The target is ketosteroid isomerase: MTREEMDELFERHCAAEAANDVDAIMDTLAEDVEHDAVGDPQGTLRDPAAIAQRYRDLFDAISEDKMETVHRYYGEDFFVDESHWYGRATGTFLGIPGGNRPIDFRILHVCEIRDDKISRENVWLDTAAIMQQLTAPA

The starting binder is a nanobody: QLQLVESGGGLVQAGGSLRLSCTASGSIFPAGWFRQGPGKEREFVAYIWWRDGITYYADSVKGRFTISRDNAKNTLYLQMNSLKSEDTAVYYCAALEENFWYDNVWGKGTRVTVSS

Here is the predicted structure of the unmutated complex.
Amino acid sequence: MTREEMDELFERHCAAEAANDVDAIMDTLAEDVEHDAVGDPQGTLRDPAAIAQRYRDLFDAISEDKMETVHRYYGEDFFVDESHWYGRATGTFLGIPGGNRPIDFRILHVCEIRDDKISRENVWLDTAAIMQQLTAPA
Amino acid sequence: QLQLVESGGGLVQAGGSLRLSCTASGSIFPAGWFRQGPGKEREFVAYIWWRDGITYYADSVKGRFTISRDNAKNTLYLQMNSLKSEDTAVYYCAALEENFWYDNVWGKGTRVTVSS
């Protein structure tokens, strides 16, 4: 894929996430995708039903206002996206009830690509920053 | 399915100490303590991050309470020192079952009463 095609793929994936559209999210993923949310107790998921449920649980926990790309780096069959996410903790996030508080954090995506789809999505959240915001006085 | 059992609550004088325990059945990770005082909403007390063991405390308990975990026993502890009347509450253990975004599994609670 070209850099422009990788941008289109990732932007479609992120737009689906912002719309809470699990079917549209899954359409950007390969049938045998590996979904690795680093630090998540379930570890890497490969079952599409489990991956879809991870997204549904995410949407019950947080509500996105915006996500801004800071930098994007490209390989031949992968890209890395550094972004800053802004929104609210509308449910329980990282085990802490969010209280509908505003939160913001840096997020890193490492995405491998095969057959014009994401074949591995590796996501790193700044969990220290999130926990500090969630455990601070309201 | 999975269960959390808290113990160690009771009546204690102000300035005293108590140690709470929470034992989990199955493959869940006890991770935090919350409390609900009379007429109040449930509030965060202490949390230990399962991956790296970093601890987090509510400001009202910093320096007085210590959270710890025994992974071999699947047990979470809360050592409560220098207890104050405002610490009177039902204390709940919380555990992560599935992922970062899933709601906690909650225990039934253990009552702590701090008398002056």
């Amino acid at each position: 894929m070209t850099r422009e095609e990788m941008d289109e793929l990732f932007e479609r994936h992120c737009a689906a996430e912002a719309a809470n559209d699990v079917d549209a999210i899954m359409d950007t993923l390969a049938e045998d995708v590996e979904h690795d949310a680093v630090g998540d107790p379930q570890g890497t998921l490969r079952d599409p039903a489990a991956i879809a449920q991870r997204y549904r649980d995410l949407f019950d926990a947080i509500s996105e206002d915006k996500m801004e790309t800071v930098h994007r780096y490209y390989g031949e069959d992968f890209f890395v996206d550094e972004s800053h996410w802004y929104g609210r903790a509308t449910g329980t996030f990282l085990g802490i009830p969010g209280g509908n508080r505003p939160i913001d954090f840096r997020i890193l995506h490492v995405c491998e690509i095969r057959d014009d789809k994401i074949s591995r999505e590796n996501v790193w959240l700044d969990t220290a920053a999130i926990m500090q915001q969630l455990t601070a006085p309201a | 399915q999975l269960q959390l059992v808290e113990s160690g609550g009771g009546l204690v004088q102000a300035g005293g100490s108590l140690r709470l325990s929470c034992t989990a059945s199955g493959s869940i990770f006890p991770a935090g303590w919350f409390r609900q005082g009379p007429g109040k909403e449930r509030e965060f007390v202490a949390y230990i991050w399962w991956r790296d063991g970093i601890t987090y405390y509510a400001d009202s308990v910093k320096g007085r309470f210590t959270i710890s975990r025994d992974n071999a026993k699947n047990t979470l502890y809360l050592q409560m020192n220098s207890l104050k009347s405002e610490d009177t509450a039902v204390y709940y253990c919380a555990a992560l079952e599935e992922n970062f975004w899933y709601d906690n599994v909650w225990g039934k609670g253990t009552r702590v009463t701090v008398s002056s």

The site on the target consists of two loops, V38 to Q42 and T92 to P97, and the helical stretches around D57 and M131. At the start, the binder's CDR3 reaches both loops and the D57 helix. Its framework residues F34 and F44 lie against target P97, I96 and T135, while its Y47 and Y56 meet target M131. Numbering is sequential along each chain and follows no antibody scheme. The structures are computed, and every statement about binding is a prediction from a modelled interface, with nothing measured.

The first variant carries L96I, near the base of the binder's CDR3, and the predicted effect is neutral. Leucine rests on target G95. Isoleucine keeps that contact and adds L94, while binder N99 loses its packing on target Q42. The gain and loss may cancel, and the starting design remains the baseline.

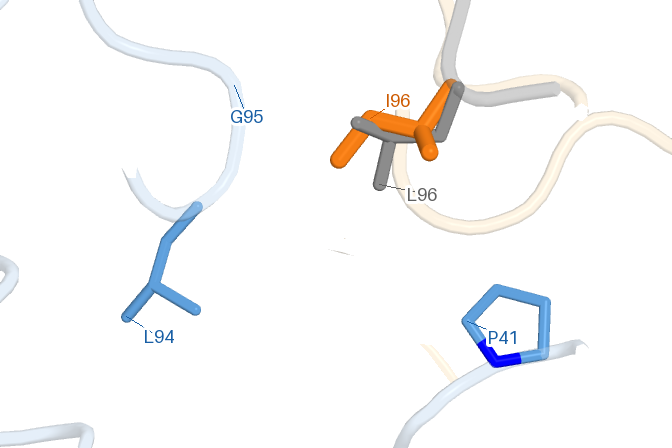
L96I beside target P41, L94 and G95, with the old side chain in gray, the new one in orange and target residues in blue. Dashes in these pictures mark polar contacts in a single prediction; some don't hold up in repeat predictions, and the text doesn't count them.

F29L, in CDR1, is superior by the score and becomes the baseline. Neither side chain has a steady contact with the target, so the effect is probably indirect. Binder W101 gains packing on target G39, D40 and P41, while binder F100 gives up G39 and D40, and binder D59 leaves target P137. A smaller residue at 29 may let CDR3 settle differently.

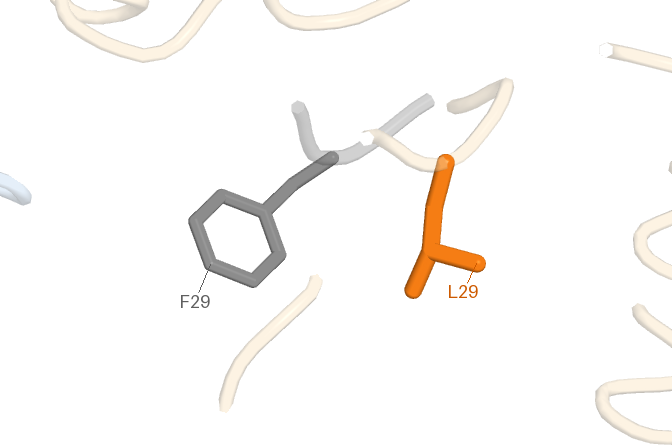
F29L, with no target residue near enough to be drawn.

Y56H, on the flank of CDR2, has a strongly negative predicted effect. The tyrosine lies against target M131, whereas the histidine variant cannot be placed on the target with confidence. Methionine pairs well with aromatic faces, and the smaller, more polar imidazole is presumably a poor substitute.

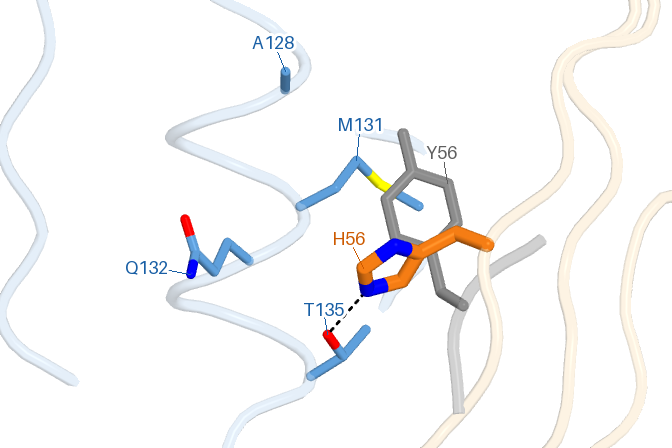
Y56H with target A128, M131, Q132 and T135.

For F100H, in CDR3, the predicted effect is positive, and the swap is carried forward. In the baseline, phenylalanine sits on target P41 and makes a backbone hydrogen bond with G95. Histidine instead packs against target D57 and hydrogen-bonds to it, replacing the bond from binder N99. Binder Y47 also picks up target G95. A ring that can donate a hydrogen bond plausibly suits this carboxylate, and phenylalanine has no such donor.

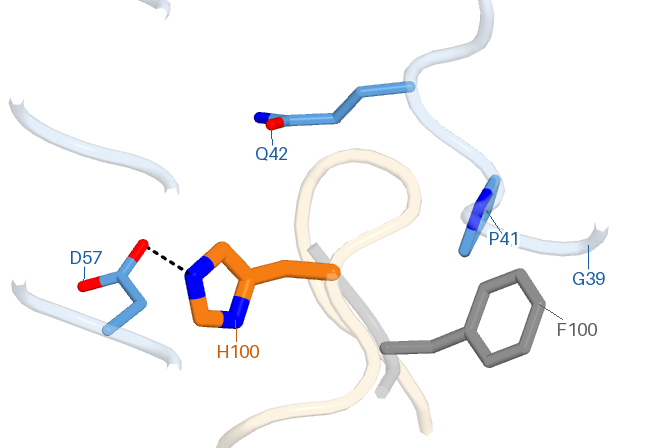
F100H among target G39, P41, Q42 and D57.

Next door, W101M is far inferior by the score. The tryptophan now spans target G39, D40, P41 and L94, and its backbone pairs with those of L94 and G95. Methionine still touches D40, P41 and L94, but G39 and the backbone bonds are lost, and binder H100 comes off target D57. The broad, rigid indole seems to position this stretch of CDR3 in a way a flexible chain cannot.

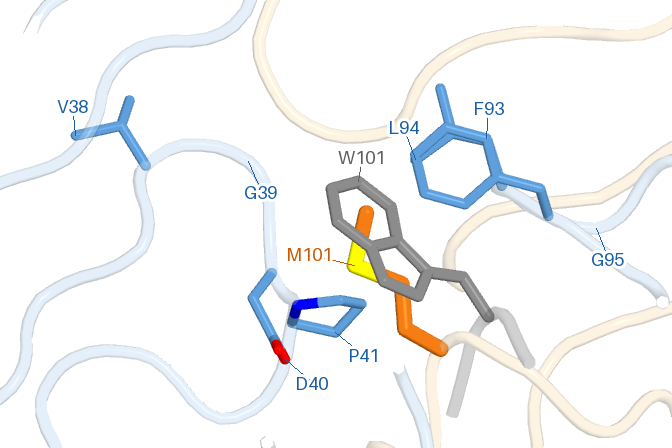
W101M with target V38 to P41 and F93 to G95.

With W101H, the predicted effect is strongly negative. No reliable pose emerges, so the fate of the tryptophan's contacts cannot be traced. Histidine is aromatic but probably too small and polar to bridge the two target loops.

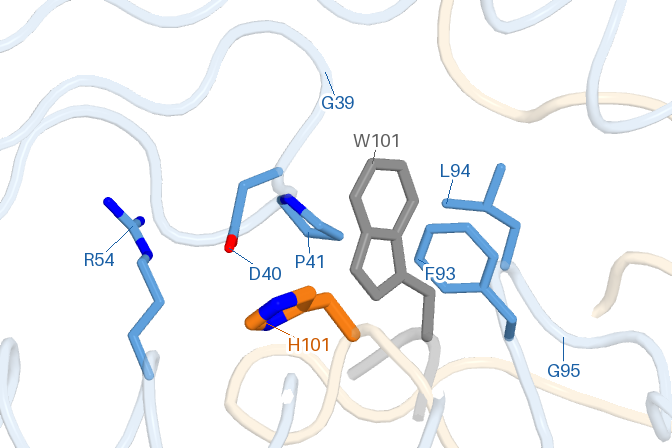
W101H near target G39, D40, P41, F93, L94 and G95.

Y47A, R51T and Y56I, made together in and around CDR2, give a variant that is far inferior by the score. In the baseline, Y47 covers target G95, I96 and M131, R51 touches G39, and Y56 meets M131. All three swaps shrink the side chain, and the model finds no dependable placement. Lost packing is a likely cause, though this variant cannot say which swap matters most.

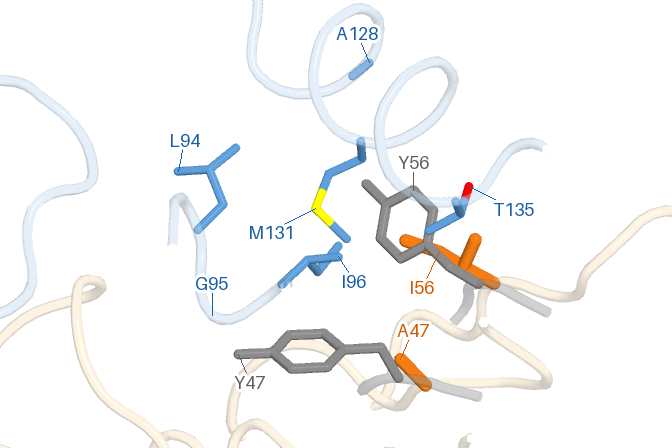
Y56I and Y47A with target L94, G95, I96, A128, M131 and T135.

Back in CDR3, W101Y has a large negative predicted effect. Tyrosine retains only target P41, losing G39, D40, L94 and the backbone bonds, and binder H100 again parts from target D57. Even a large single ring falls short, which suggests that the position needs the full size and shape of the indole.

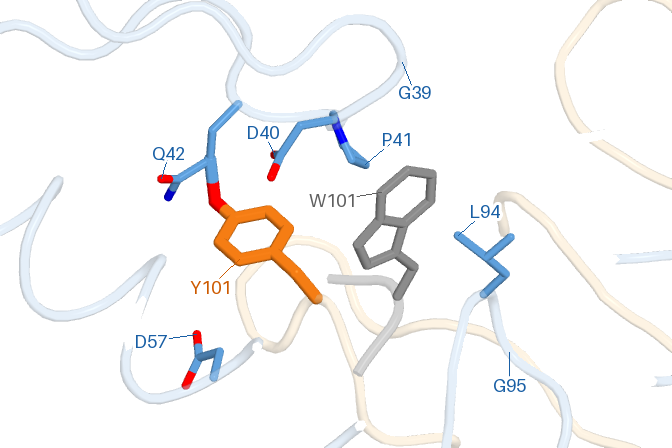
W101Y alongside target G39 to Q42, D57, L94 and G95.

Y47E, at the start of CDR2, is far inferior by the score. The tyrosine lies on target G95, I96 and M131, and with glutamate the binder's position becomes uncertain. That patch is largely nonpolar, so a carboxylate would probably shed water there without finding a compensating partner.

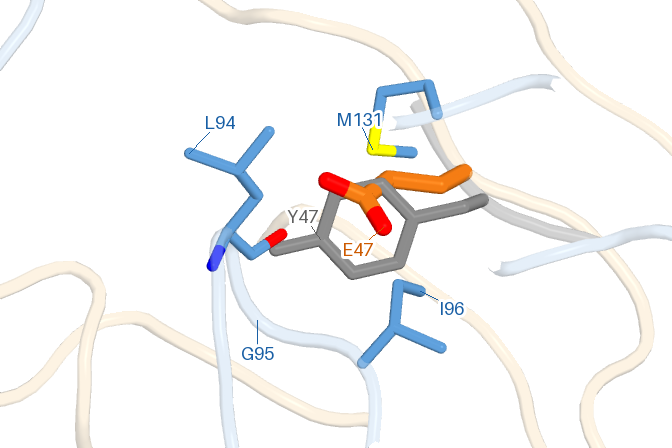
Y47E facing target L94, G95, I96 and M131.

The predicted effect of Y102M, in CDR3, is strongly negative. The tyrosine fits between target F93 and the helix residues D57, L58 and A61, while methionine reaches only L58 and F93. Binder W50 gains packing on target G39 and D40, and binder W101 gains a hydrogen bond to D40 but loses its backbone bond to G95. Binder Y47 and W49 lose target G95 and M131, respectively. A flat ring appears to fill this recess better and to steady its neighbours.

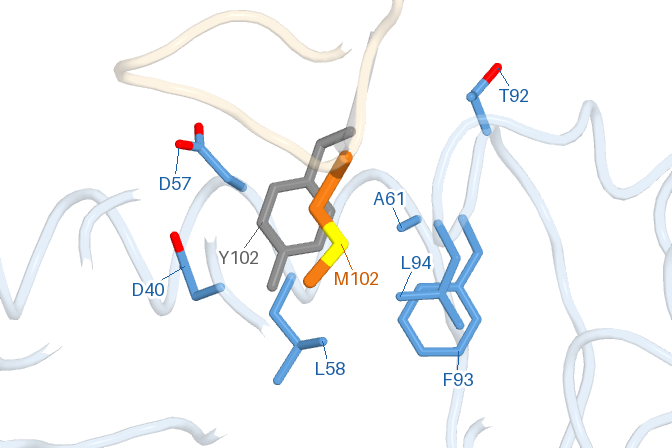
Y102M with target D57, L58, A61 and T92 to L94.

Y102I is also far inferior by the score. The tyrosine's seat against the helix and target F93 gives way to a complex too uncertain to interpret. Taken with methionine, the short, branched isoleucine suggests that hydrophobicity alone is not enough here.

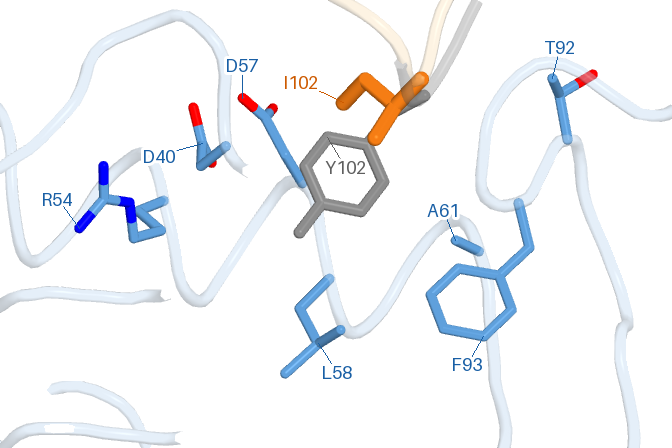
Y102I near target R54, D57, L58, A61 and F93.

Combining R51I in CDR2 with H100D and Y102F in CDR3 has a negative predicted effect. Isoleucine preserves the contact with target G39, and phenylalanine keeps all the tyrosine's packing partners. Aspartate, however, loses the histidine's hold on target D57 and only grazes P41. Binder N99 gains a backbone hydrogen bond to target Q42, and binder N104 gains packing on G95. Repulsion between the aspartates is a reasonable suspect, but no variant tests it alone.

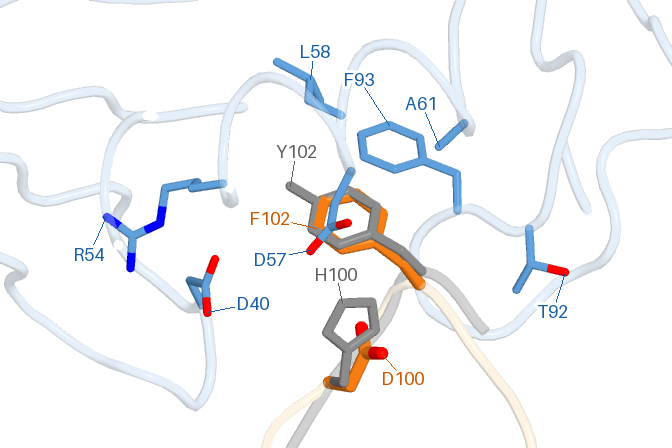
Y102F and H100D with target D40, R54, D57, L58, A61 and F93.

On its own, Y56I has a strongly negative predicted effect. The ring that lay on target M131 is gone, and the binder has no trustworthy pose. This swap could therefore account for the earlier CDR2 triple, although that does not clear the other two. Since neither histidine nor isoleucine serves, the position probably wants a large aromatic face.

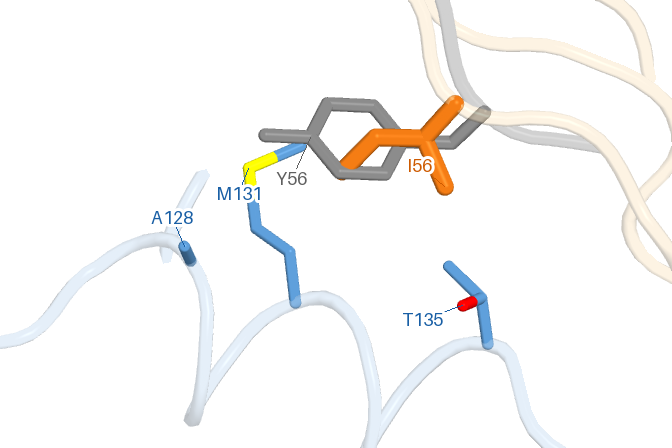
Y56I opposite target A128, M131 and T135.

N99L, in CDR3, is superior by the score and joins F29L and F100H in the baseline. Both side chains rest on target P41, and binder H100 loses its packing on target D57 while keeping the hydrogen bond. Leucine may be a better match for the nonpolar proline ring, but the contacts do little to explain the gain.

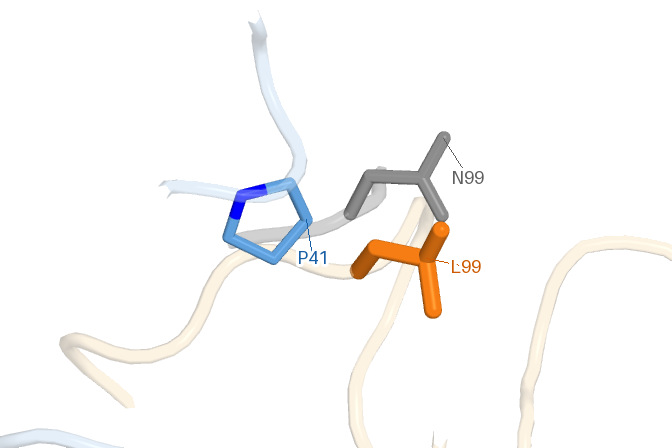
N99L next to target P41.

For Y47W at the edge of CDR2, together with L99T and D103T in CDR3, the predicted effect is strongly negative. Tryptophan covers target G95, I96 and M131 as tyrosine did. Threonine at 99 trades packing on target P41 for glancing contact with D40, P41 and Q42, and position 103 only brushes T92 either way. Binder W101 even gains target V38 and L125, plus a hydrogen bond to the G39 backbone. These contacts do not account for so large a drop, and no single swap can be blamed.

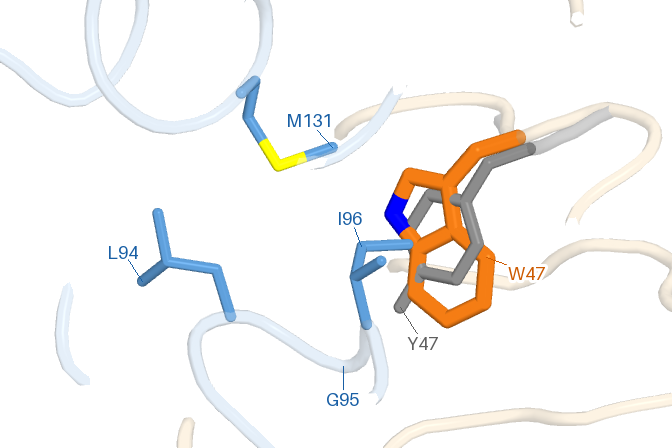
Y47W against target L94, G95, I96 and M131.

A variant with P30A in CDR1 and E97R and H100F in CDR3 is inferior by the score. Position 30 stays clear of the target, and arginine skims target P41 where glutamate had no steady contact. Phenylalanine exchanges the hydrogen bond to target D57 for packing on A37, R54, L58, F93 and L125, and the binder shifts. Its L29, D59 and L96 gain target P41, P137 and L94, respectively, while its W50 and L99 leave P41 and its W101 leaves G39. The new burial may not repay what is disturbed, though the three swaps are confounded.

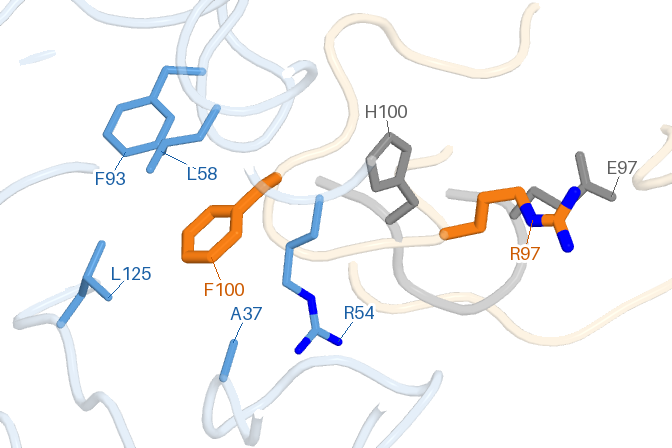
H100F and E97R with target A37, R54, L58, F93 and L125, the old binder laid onto the new pose.

L29N and P30A in CDR1, with L99N in CDR3, have a positive predicted effect, and all three are kept. N29 lightly touches target P41, which leucine did not steadily reach, and position 30 remains off the interface. The restored N99 only skims target P41 and Q42, where leucine packed on P41. Binder L96 gains target L94 and G95, and binder D59 regains P137. Meanwhile binder Y47 loses target G95, W50 loses P41, and W101 loses its backbone bond to G95. An altered CDR1 may help indirectly, since asparagine at 99 was earlier inferior to leucine, but the contacts give no clear explanation.

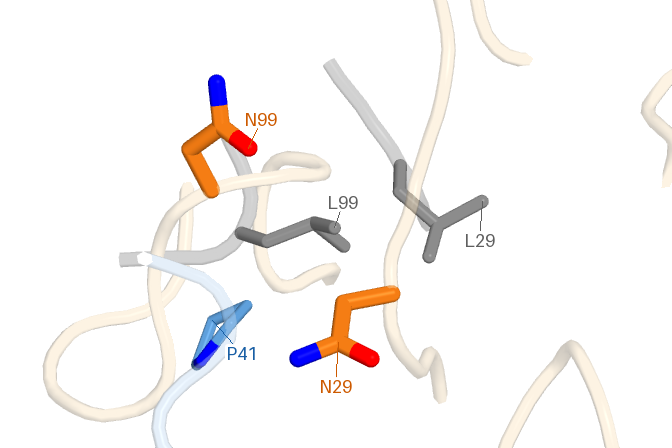
L99N and L29N around target P41.

That variant is the best of the series, far superior to the start by the score, and differs from it by F29N, P30A and F100H: QLQLVESGGGLVQAGGSLRLSCTASGSINAAGWFRQGPGKEREFVAYIWWRDGITYYADSVKGRFTISRDNAKNTLYLQMNSLKSEDTAVYYCAALEENHWYDNVWGKGTRVTVSS

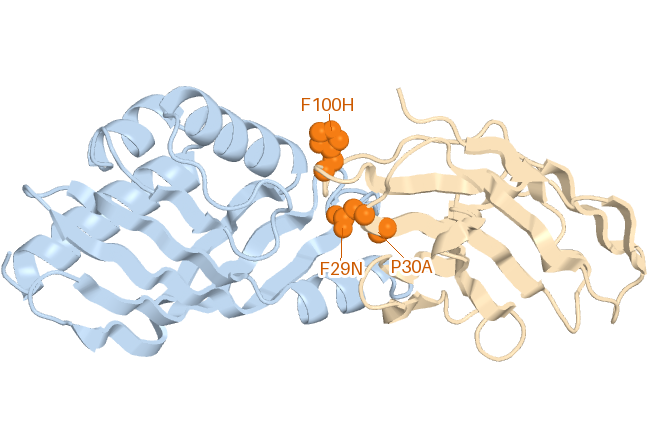
The whole final complex, with the target in pale blue, the binder in pale orange and side chains that differ from the start as orange spheres.

In this confidently modelled interface, the target's F93 to P97 stretch is the main anchor. Binder W101 bridges it to the loop at G39 to P41, and binder Y102 links it to D57, L58 and A61. Their backbones hydrogen-bond to target L94 and G95, respectively, and binder N104 also bonds to the G95 backbone. Binder F34, F44, Y47, W49, Y56 and L96 cover the largely nonpolar surface from target L94 to P97 across to M131 and T135.

The predictions favor tryptophan at binder position 101 and tyrosines at 47, 56 and 102, with phenylalanine at 102 unresolved. They also favor histidine at 100, although its bond to target D57 is not among the firm contacts of the final model, and a residue smaller than phenylalanine at 29. They argue against smaller or aliphatic replacements at 56, 101 and 102, and against a negative charge at 47 or possibly at 100. Added contacts alone are a poor guide: the predicted gains come from keeping the aromatic anchors and adjusting the loop residues around them.